# Designing an antibody against a SAM-dependent methyltransferase

The target is a SAM-dependent methyltransferase from Betaproteobacteria, possibly a single domain of it.

Target sequence: MITTTIAELQSALRLLANDIAVSVPWDALHKWAGSNPLAVEHYAQLQGLWNEVWWEANRATPAPAVYLYHGSAKLTLVRESTLDDPPAVALQDLACISVPQ

Starting antibody Fv: VH: EVQLQESGPSLVKPSQTLSLTCSVTGDSVTSGLWSWIRKFPGNKLEYMGYIIFDGDELYHPSLKSRISITRDTSKNQYYLQLNSVTTEDTATYYCARGKAGYWGQGTSVTVSS VL: DIVLTQSPATLSVTPGDSVSLSCRASQSVLSHLHWYQQKSHESPRLLIKYASKLMSGIPSRFSGSGSGTDFTLSINSVETEDFGMYFCQQSLGFIATFGGGTKLEIK

Here is the predicted structure of the unmutated complex.
């Protein structure tokens, strides 16, 4: 895992902490993970990074759920399920399961 | 309350392009996820793909080489284009909100000479 | 692909009977399993989301249960308006998949 790509991912998550959504290109995610596709451990690491970034700014509240919108070019992370029913898959669901996405 | 209505041809010849329109009222196509689903003879449902609020798309792998989903935000519409159709593409086509909490009425499309 | 297998393919009942419909996933979908009803000449309608959450406006005689790989839709005291097709859907994958359906018909 390359340290510089972690810093870029943390920067994107800090934007998410101050906004409703952020998009991360798949090229950046795959470089960070060192693999394609992402595995359960990568989603678990992403959930952990989100918890850390959120706690930095919002110590009194638990991190909100993050929902995933998968496109061909990028993964878009959204801090609240907005309008879909059933809603988009939550990051914590992909981070907890032993079965590949 | 969101409402979706499909429109387009009911008959398409093999090798042509199937083009369908979904007209959306009660919500904006720039919010959420908007999908196309088809039901084959024999009641098999296939989730074809979607367009999301920022304009990115994802397609079923079996369709990736010949499908396109686009939108026109000024008309609050989104579109299905399926190239090089065969008789196996004969189905009822639905537009749907999200992973299908709300469905359009469906439009029957026959691919025949 | 996550394959959903519904059984039985057809269920013939008399109004007033109570029935259960089965959906089995080829791998765990947690609780990301949803049930749809499609009556003749209508579009599908979402009945139950997340295995057990009844959608607004759906009669309380419908209920759902299960998690992981095995899911059940139950209808207590079937009414004549309930006959039609029932589909399960998983939404854990980015591309959703549907089961093959169960036809509920009058005996």
């Amino acid at each position: 895992m390359i340290t510089t790509t972690i810093a870029e991912l943390q920067s994107a998550l800090r934007l998410l902490a101050n906004d409703i959504a952020v998009s991360v290109p798949w090229d950046a995610l795959h470089k960070w993970a060192g693999s394609n596709p992402l595995a359960v451990e990568h989603y678990a690491q992403l959930q952990g990074l989100w918890n850390e970034v959120w706690w930095e700014a919002n110590r009194a509240t638990p991190a909100p759920a993050v929902y995933l919108y998968h496109g061909s070019a990028k993964l878009t992370l959204v801090r609240e399920s907005t309008l879909d029913d059933p809603p988009a898959v939550a990051l914590q669901d992909l981070a907890c399961i032993s079965v590949p996405q | 309350e969101v409402q979706l209505q499909e429109s387009g041809p009911s008959l398409v010849k093999p090798s042509q392009t199937l083009s369908l329109t979904c007209s959306v009222t009660g919500d904006s196509v720039t919010s959420g996820l908007w999908s196309w689903i088809r039901k084959f003879p024999g009641n098999k449902l296939e989730y074809m793909g979607y367009i999301i609020f920022d304009g990115d798309e994802l397609y079923h792998p079996s369709l990736k080489s010949r499908i396109s989903i686009t939108r026109d935000t000024s008309k609050n519409q989104y579109y299905l284009q399926l190239n090089s159709v065969t008789t196996e593409d004969t189905a009822t086509y639905y537009c749907a909100r999200g992973k299908a909490g709300y469905w359009g009425q469906g439009t029957s499309v026959t691919v025949s000479s | 692909d996550i394959v959903l297998t519904q059984s039985p393919a057809t269920l013939s009942v008399t109004p007033g009977d109570s029935v259960s419909l089965s959906c089995r996933a080829s791998q765990s979908v947690l609780s990301h399993l949803h049930w749809y009803q499609q009556k003749s000449h209508e579009s599908p309608r979402l009945l139950i989301k997340y295995a057990s959450k009844l959608m607004s406006g759906i009669p309380s005689r419908f209920s759902g249960s299960g998690s992981g790989t095995d899911f059940t839709l139950s209808i207590n005291s079937v009414e004549t308006e309930d006959f039609g097709m029932y589909f399960c859907q998983q939404s854990l994958g980015f591309i959703a998949t549907f089961g093959g359906g169960t036809k509920l018909e009058i005996k």

The site centers on a strand and turn from L68 to T76, an acidic, proline-containing loop from L83 to V89, and the largely nonpolar stretch from helical D93 to Q101. Binder residues carry H: (heavy) or L: (light), numbered sequentially along each chain, and target residues have no prefix.

All structures and binding effects here are computed, not measured. Each step is compared with the working design, the best so far.

## Step 1: L:S91→D

Q: L:S91, in CDR-L3, only grazes V89. Is aspartate a gain or a loss?

A: A predicted loss. The aspartate brushes P86, P87 and V89, and the backbone hydrogen bond from H:G101 to D85 disappears. Its charge probably suits these nonpolar neighbors poorly.

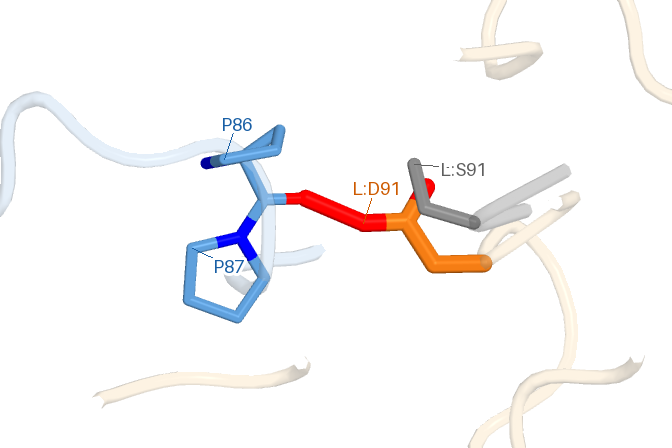
L:S91→D near P86 and P87, with the old side chain gray, the new one orange and target residues blue. Here and below, any dashes link polar atoms that lie close in one sampled model; only those that persist from model to model count as bonds in the text.

## Step 2: H:R97→Y

Q: H:R97, in CDR-H3, forms a salt bridge with D84 and hydrogen-bonds to the L83 backbone. Does tyrosine strengthen binding?

A: No, predicted binding weakens. Tyrosine makes no lasting contact. Although L:K49 picks up a salt bridge to D84, the acidic loop seems to need the arginine's charge and reach.

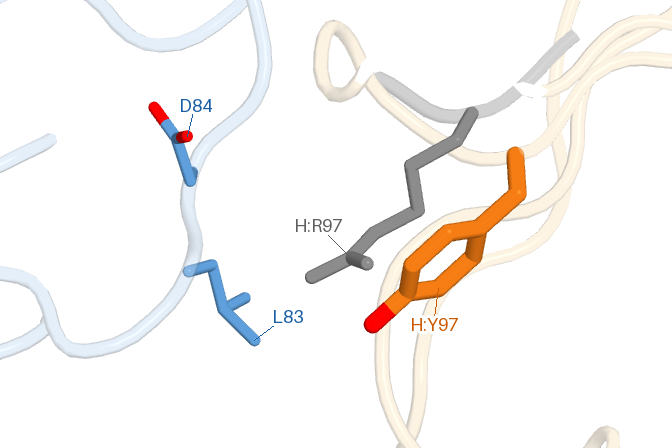
H:R97→Y beside L83 and D84.

## Step 3: H:Y50→W, L:S28→D and L:F94→M

Q: H:Y50, in CDR-H2, rests against H70 and bonds to its backbone. L:S28, in CDR-L1, has no steady partner, while L:F94, in CDR-L3, packs against L68, H70, V89 and L94. What happens when all three change?

A: Predicted binding goes down. Tryptophan keeps the hydrogen bond but loses the packing, aspartate skims S98 and V99, and methionine retains only H70. Thinner packing may be responsible, though no substitution is isolated.

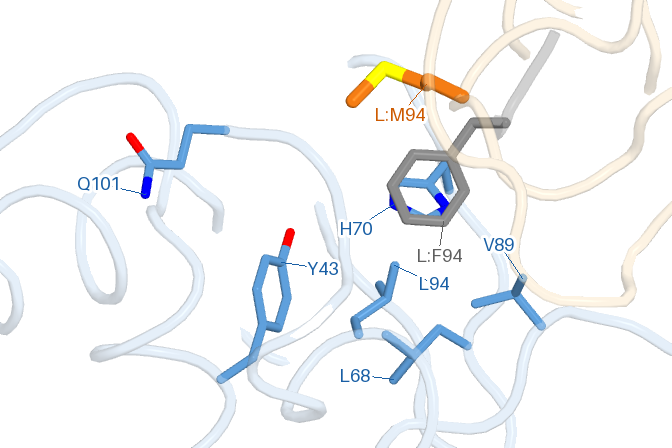
L:F94→M among Y43, L68, H70, V89, L94 and Q101.

## Step 4: L:Q89→E

Q: L:Q89, in CDR-L3, lightly touches P86. Is glutamate a gain or a loss?

A: Seemingly neither, in the model. Glutamate has no steady contact, and the original one was probably too marginal to matter.

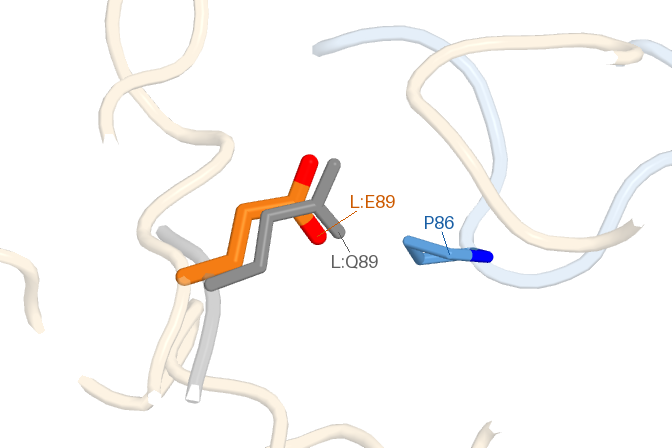
L:Q89→E near P86.

## Step 5: L:L92→I

Q: L:L92, in CDR-L3, packs against I97. Does isoleucine strengthen the hold?

A: Yes, predicted binding is far stronger, and this becomes the working design. Isoleucine reaches V89, I97 and V99. L:I2 also settles against P100, and L:Q27 bonds to the S98 backbone. Branching closer to the backbone apparently fits this hydrophobic patch better.

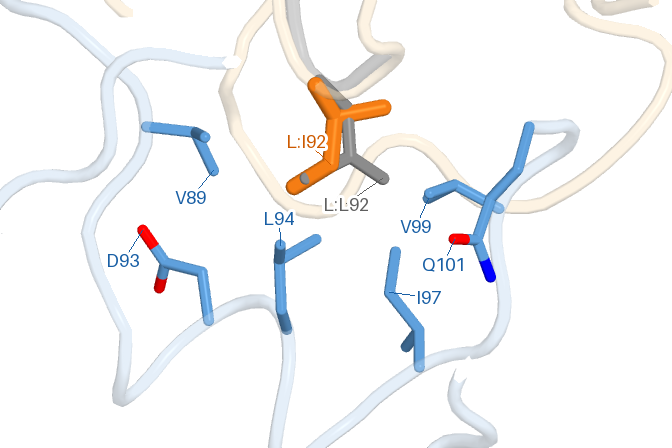
L:L92→I among V89, D93, L94, I97, V99 and Q101.

## Step 6: H:S31→K, H:G98→H and L:I92→Y

Q: H:S31, in CDR-H1, has no steady contact, H:G98, in CDR-H3, grazes D84, and L:I92 sits against V89, I97 and V99. What happens when all three grow?

A: Predicted binding falls sharply, and the model cannot place the antibody reliably. Crowding is plausible, but there are no dependable contacts to show which substitution matters.

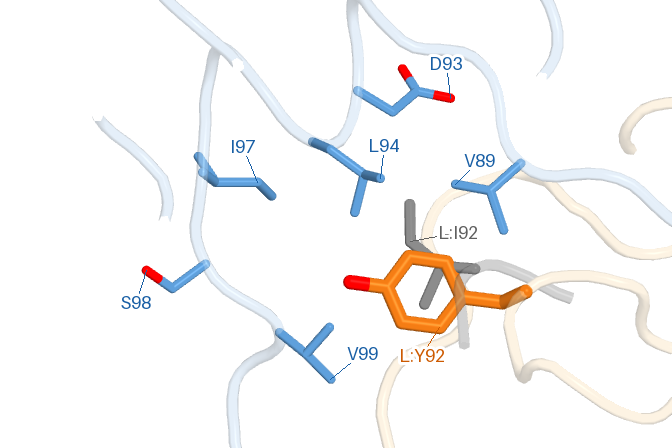
L:I92→Y with V89, D93, L94, I97, S98 and V99.

## Step 7: L:F94→W

Q: L:F94 now packs against H70, L94 and Q101. Is tryptophan a gain or a loss?

A: A predicted wash, so phenylalanine stays. Tryptophan contacts L68, H70, V89 and L94, suggesting that either ring can cover this surface.

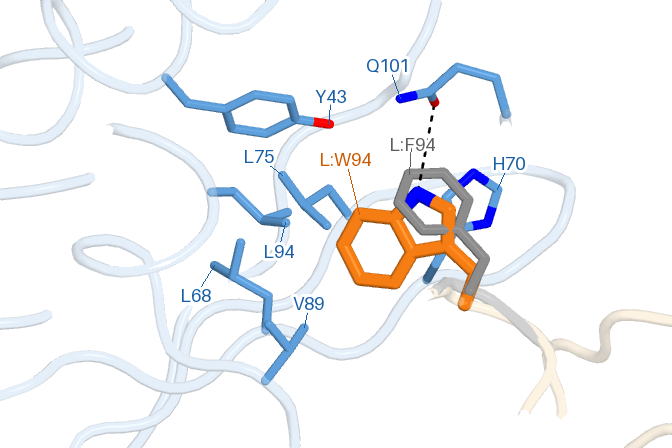
L:F94→W among Y43, L68, H70, L75, V89, L94 and Q101.

## Step 8: H:L58→N

Q: H:L58, in CDR-H2, skims H70, G71 and S72. Does asparagine strengthen binding?

A: No, predicted binding stays roughly where it is. Asparagine just brushes H70 and G71, so this position seems to contribute little.

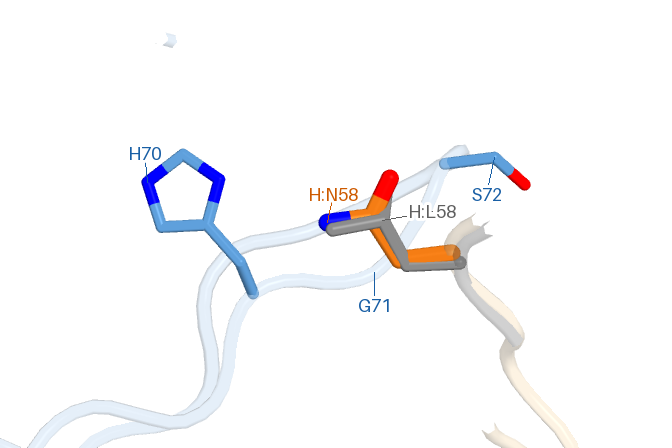
H:L58→N beside H70, G71 and S72.

## Step 9: L:I92→R

Q: L:I92 nestles against V89, I97 and V99. What happens with arginine?

A: Predicted binding drops steeply. Arginine bonds to the D93 backbone but gives up the packing, and the L:I2 and L:Q27 contacts vanish. A long, charged side chain is probably a poor match for this patch.

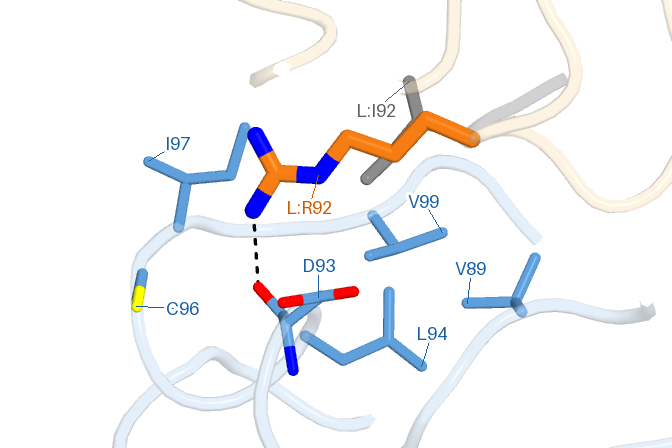
L:I92→R among V89, D93, L94, C96, I97 and V99.

## Step 10: H:L33→I, H:I52→V and L:L30→V

Q: H:L33 (CDR-H1) and H:I52 (CDR-H2) both pack against Y69, and H:L33 has a backbone hydrogen bond with D84. L:L30 (CDR-L1) lies against D93 and I97. Is changing all three a gain or a loss?

A: A large predicted loss. H:I33 keeps Y69 but loses the D84 bond, H:V52 only grazes T76, and L:V30 keeps both partners. The antibody shifts, and H:F53 leaves Y69 and V78. Looser packing around Y69 may explain it, though the individual effects are unknown.

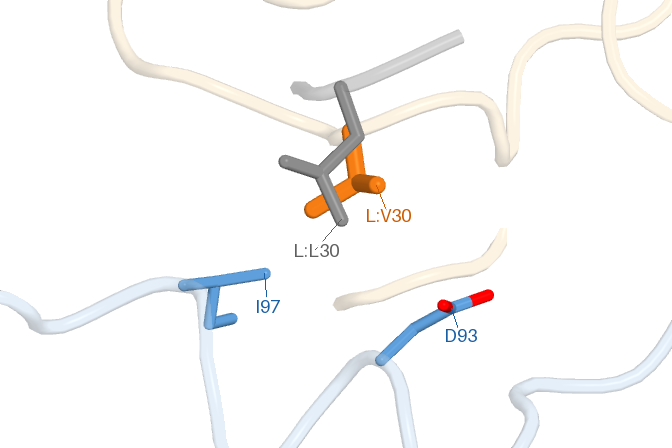
L:L30→V beside D93 and I97.

## Step 11: H:L58→F

Q: H:L58 makes only glancing contact with H70, G71 and S72. Does phenylalanine strengthen the hold?

A: No, predicted binding is about the same. The ring packs against H70 and G71 to no clear benefit. Together with asparagine, it suggests a tolerant position.

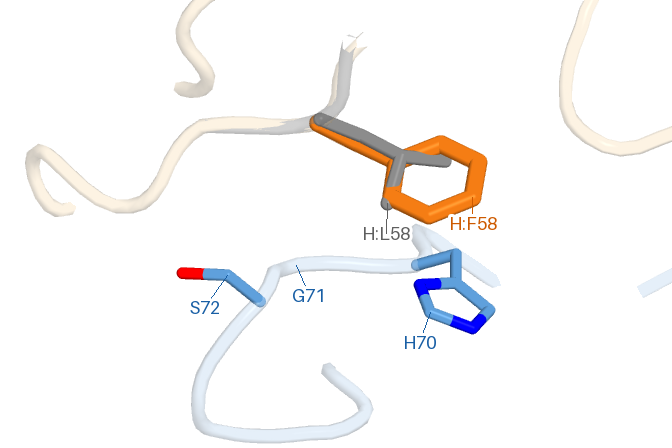
H:L58→F beside H70, G71 and S72.

## Step 12: L:H34→D

Q: L:H34, in CDR-L1, rests against P86. What happens with aspartate?

A: Predicted binding stays put. Aspartate still meets P86, although L:Y50 loses P87. The histidine ring appears dispensable.

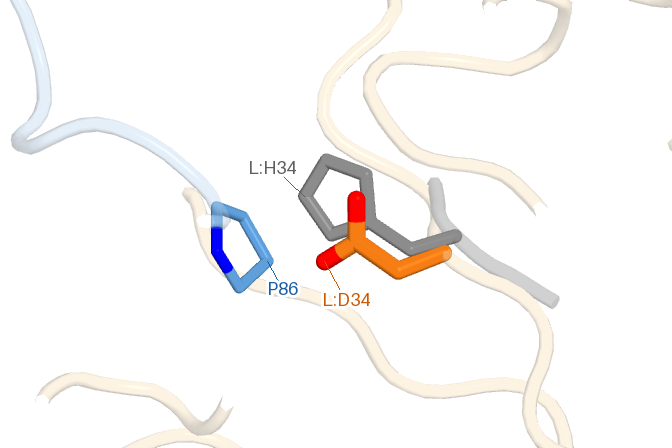
L:H34→D beside P86.

## Step 13: H:A100→P

Q: H:A100, in CDR-H3, brushes D85 and P86. Is proline a gain or a loss?

A: A predicted loss. Proline finds no steady partner. Over in CDR-H2, H:D54 loses its hydrogen bond to T76, and H:D56 those to the S72 and A73 backbone. Proline's rigidity may reshape CDR-H3 and nudge the heavy chain.

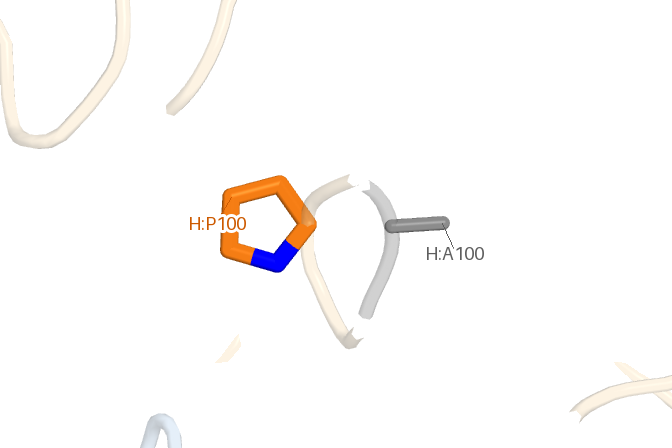
H:A100→P, with no target residue close enough to draw.

## Step 14: L:G93→Q

Q: L:G93, in CDR-L3, just grazes V99. Does glutamine strengthen binding?

A: Yes, predicted binding improves, and the substitution joins the working design. Glutamine bonds to the P100 backbone, while the backbones of L:I92 and L:F94 bond to Q101. Securing the target's tail likely outweighs losing the L:I2 contact with P100.

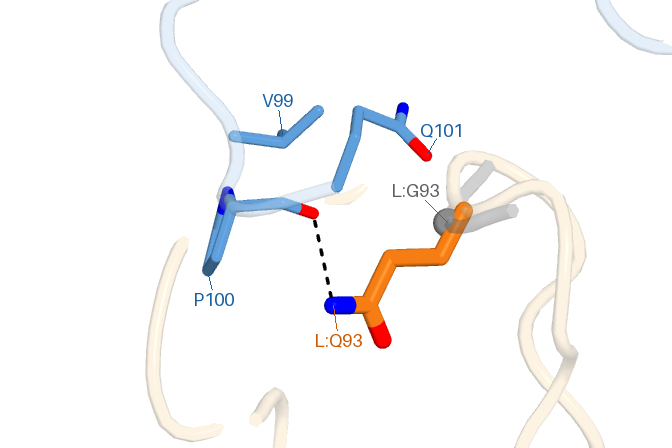
L:G93→Q beside V99, P100 and Q101.

## Step 15: H:I52→L, H:K99→R and L:H32→N

Q: H:I52 packs against Y69, and H:K99, in CDR-H3, skims P86. L:H32, in CDR-L1, both packs against D93 and hydrogen-bonds to it. What happens when all three change?

A: Predicted binding goes up, and all three are carried forward. Leucine keeps Y69, arginine bonds to the P87 backbone, and asparagine keeps the D93 hydrogen bond. L:L46 and L:M55 now meet D85, while H:L33 loses its D84 bond. A firmer grip on the acidic loop may account for the gain, but no single substitution can be credited.

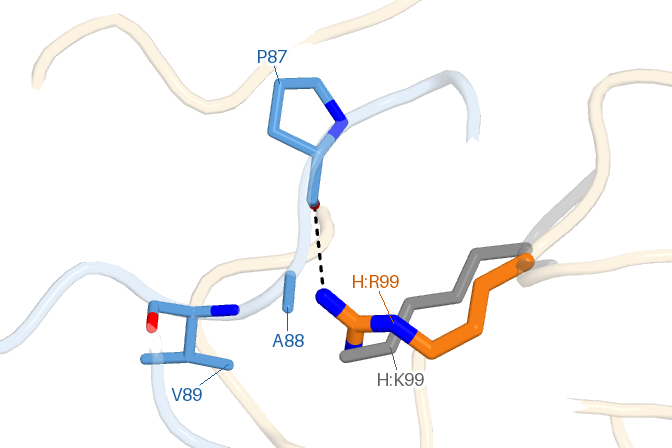
H:K99→R near P87, A88 and V89.

## The resulting design

The best design combines L:L92→I, L:G93→Q, H:I52→L, H:K99→R and L:H32→N. It is predicted to bind far better than the start, with a confidently modelled interface.

Final sequence: VH: EVQLQESGPSLVKPSQTLSLTCSVTGDSVTSGLWSWIRKFPGNKLEYMGYILFDGDELYHPSLKSRISITRDTSKNQYYLQLNSVTTEDTATYYCARGRAGYWGQGTSVTVSS VL: DIVLTQSPATLSVTPGDSVSLSCRASQSVLSNLHWYQQKSHESPRLLIKYASKLMSGIPSRFSGSGSGTDFTLSINSVETEDFGMYFCQQSIQFIATFGGGTKLEIK

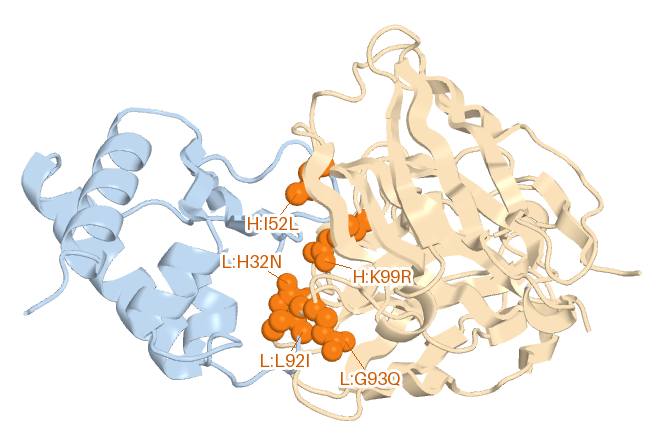
The final complex, with the target pale blue, the binder pale orange and side chains that differ from the start as orange spheres.

## What this target wants

The predictions favor a branched hydrophobic side chain, best isoleucine, at L:92 by V99, and an aromatic ring at L:94 over L68, H70, V89 and L94. Between them, glutamine at L:93 reaches the tail's backbone.

At the acidic loop, they favor keeping H:R97 paired with D84, while L:K49 meets D85 and H:R99 bonds to P87. Across the site, H:L33, H:L52 and H:F53 surround Y69, H:Y50 holds H70, and H:D54 and H:D56 supply polar contacts along S72 to K74, though none of these is tested alone. H:58, L:34 and L:89 tolerate the substitutions tried.

The predictions argue against aspartate at L:91, arginine at L:92, tyrosine at H:97 and proline at H:100, and suggest caution with combinations that thin the packing around Y69 or H70.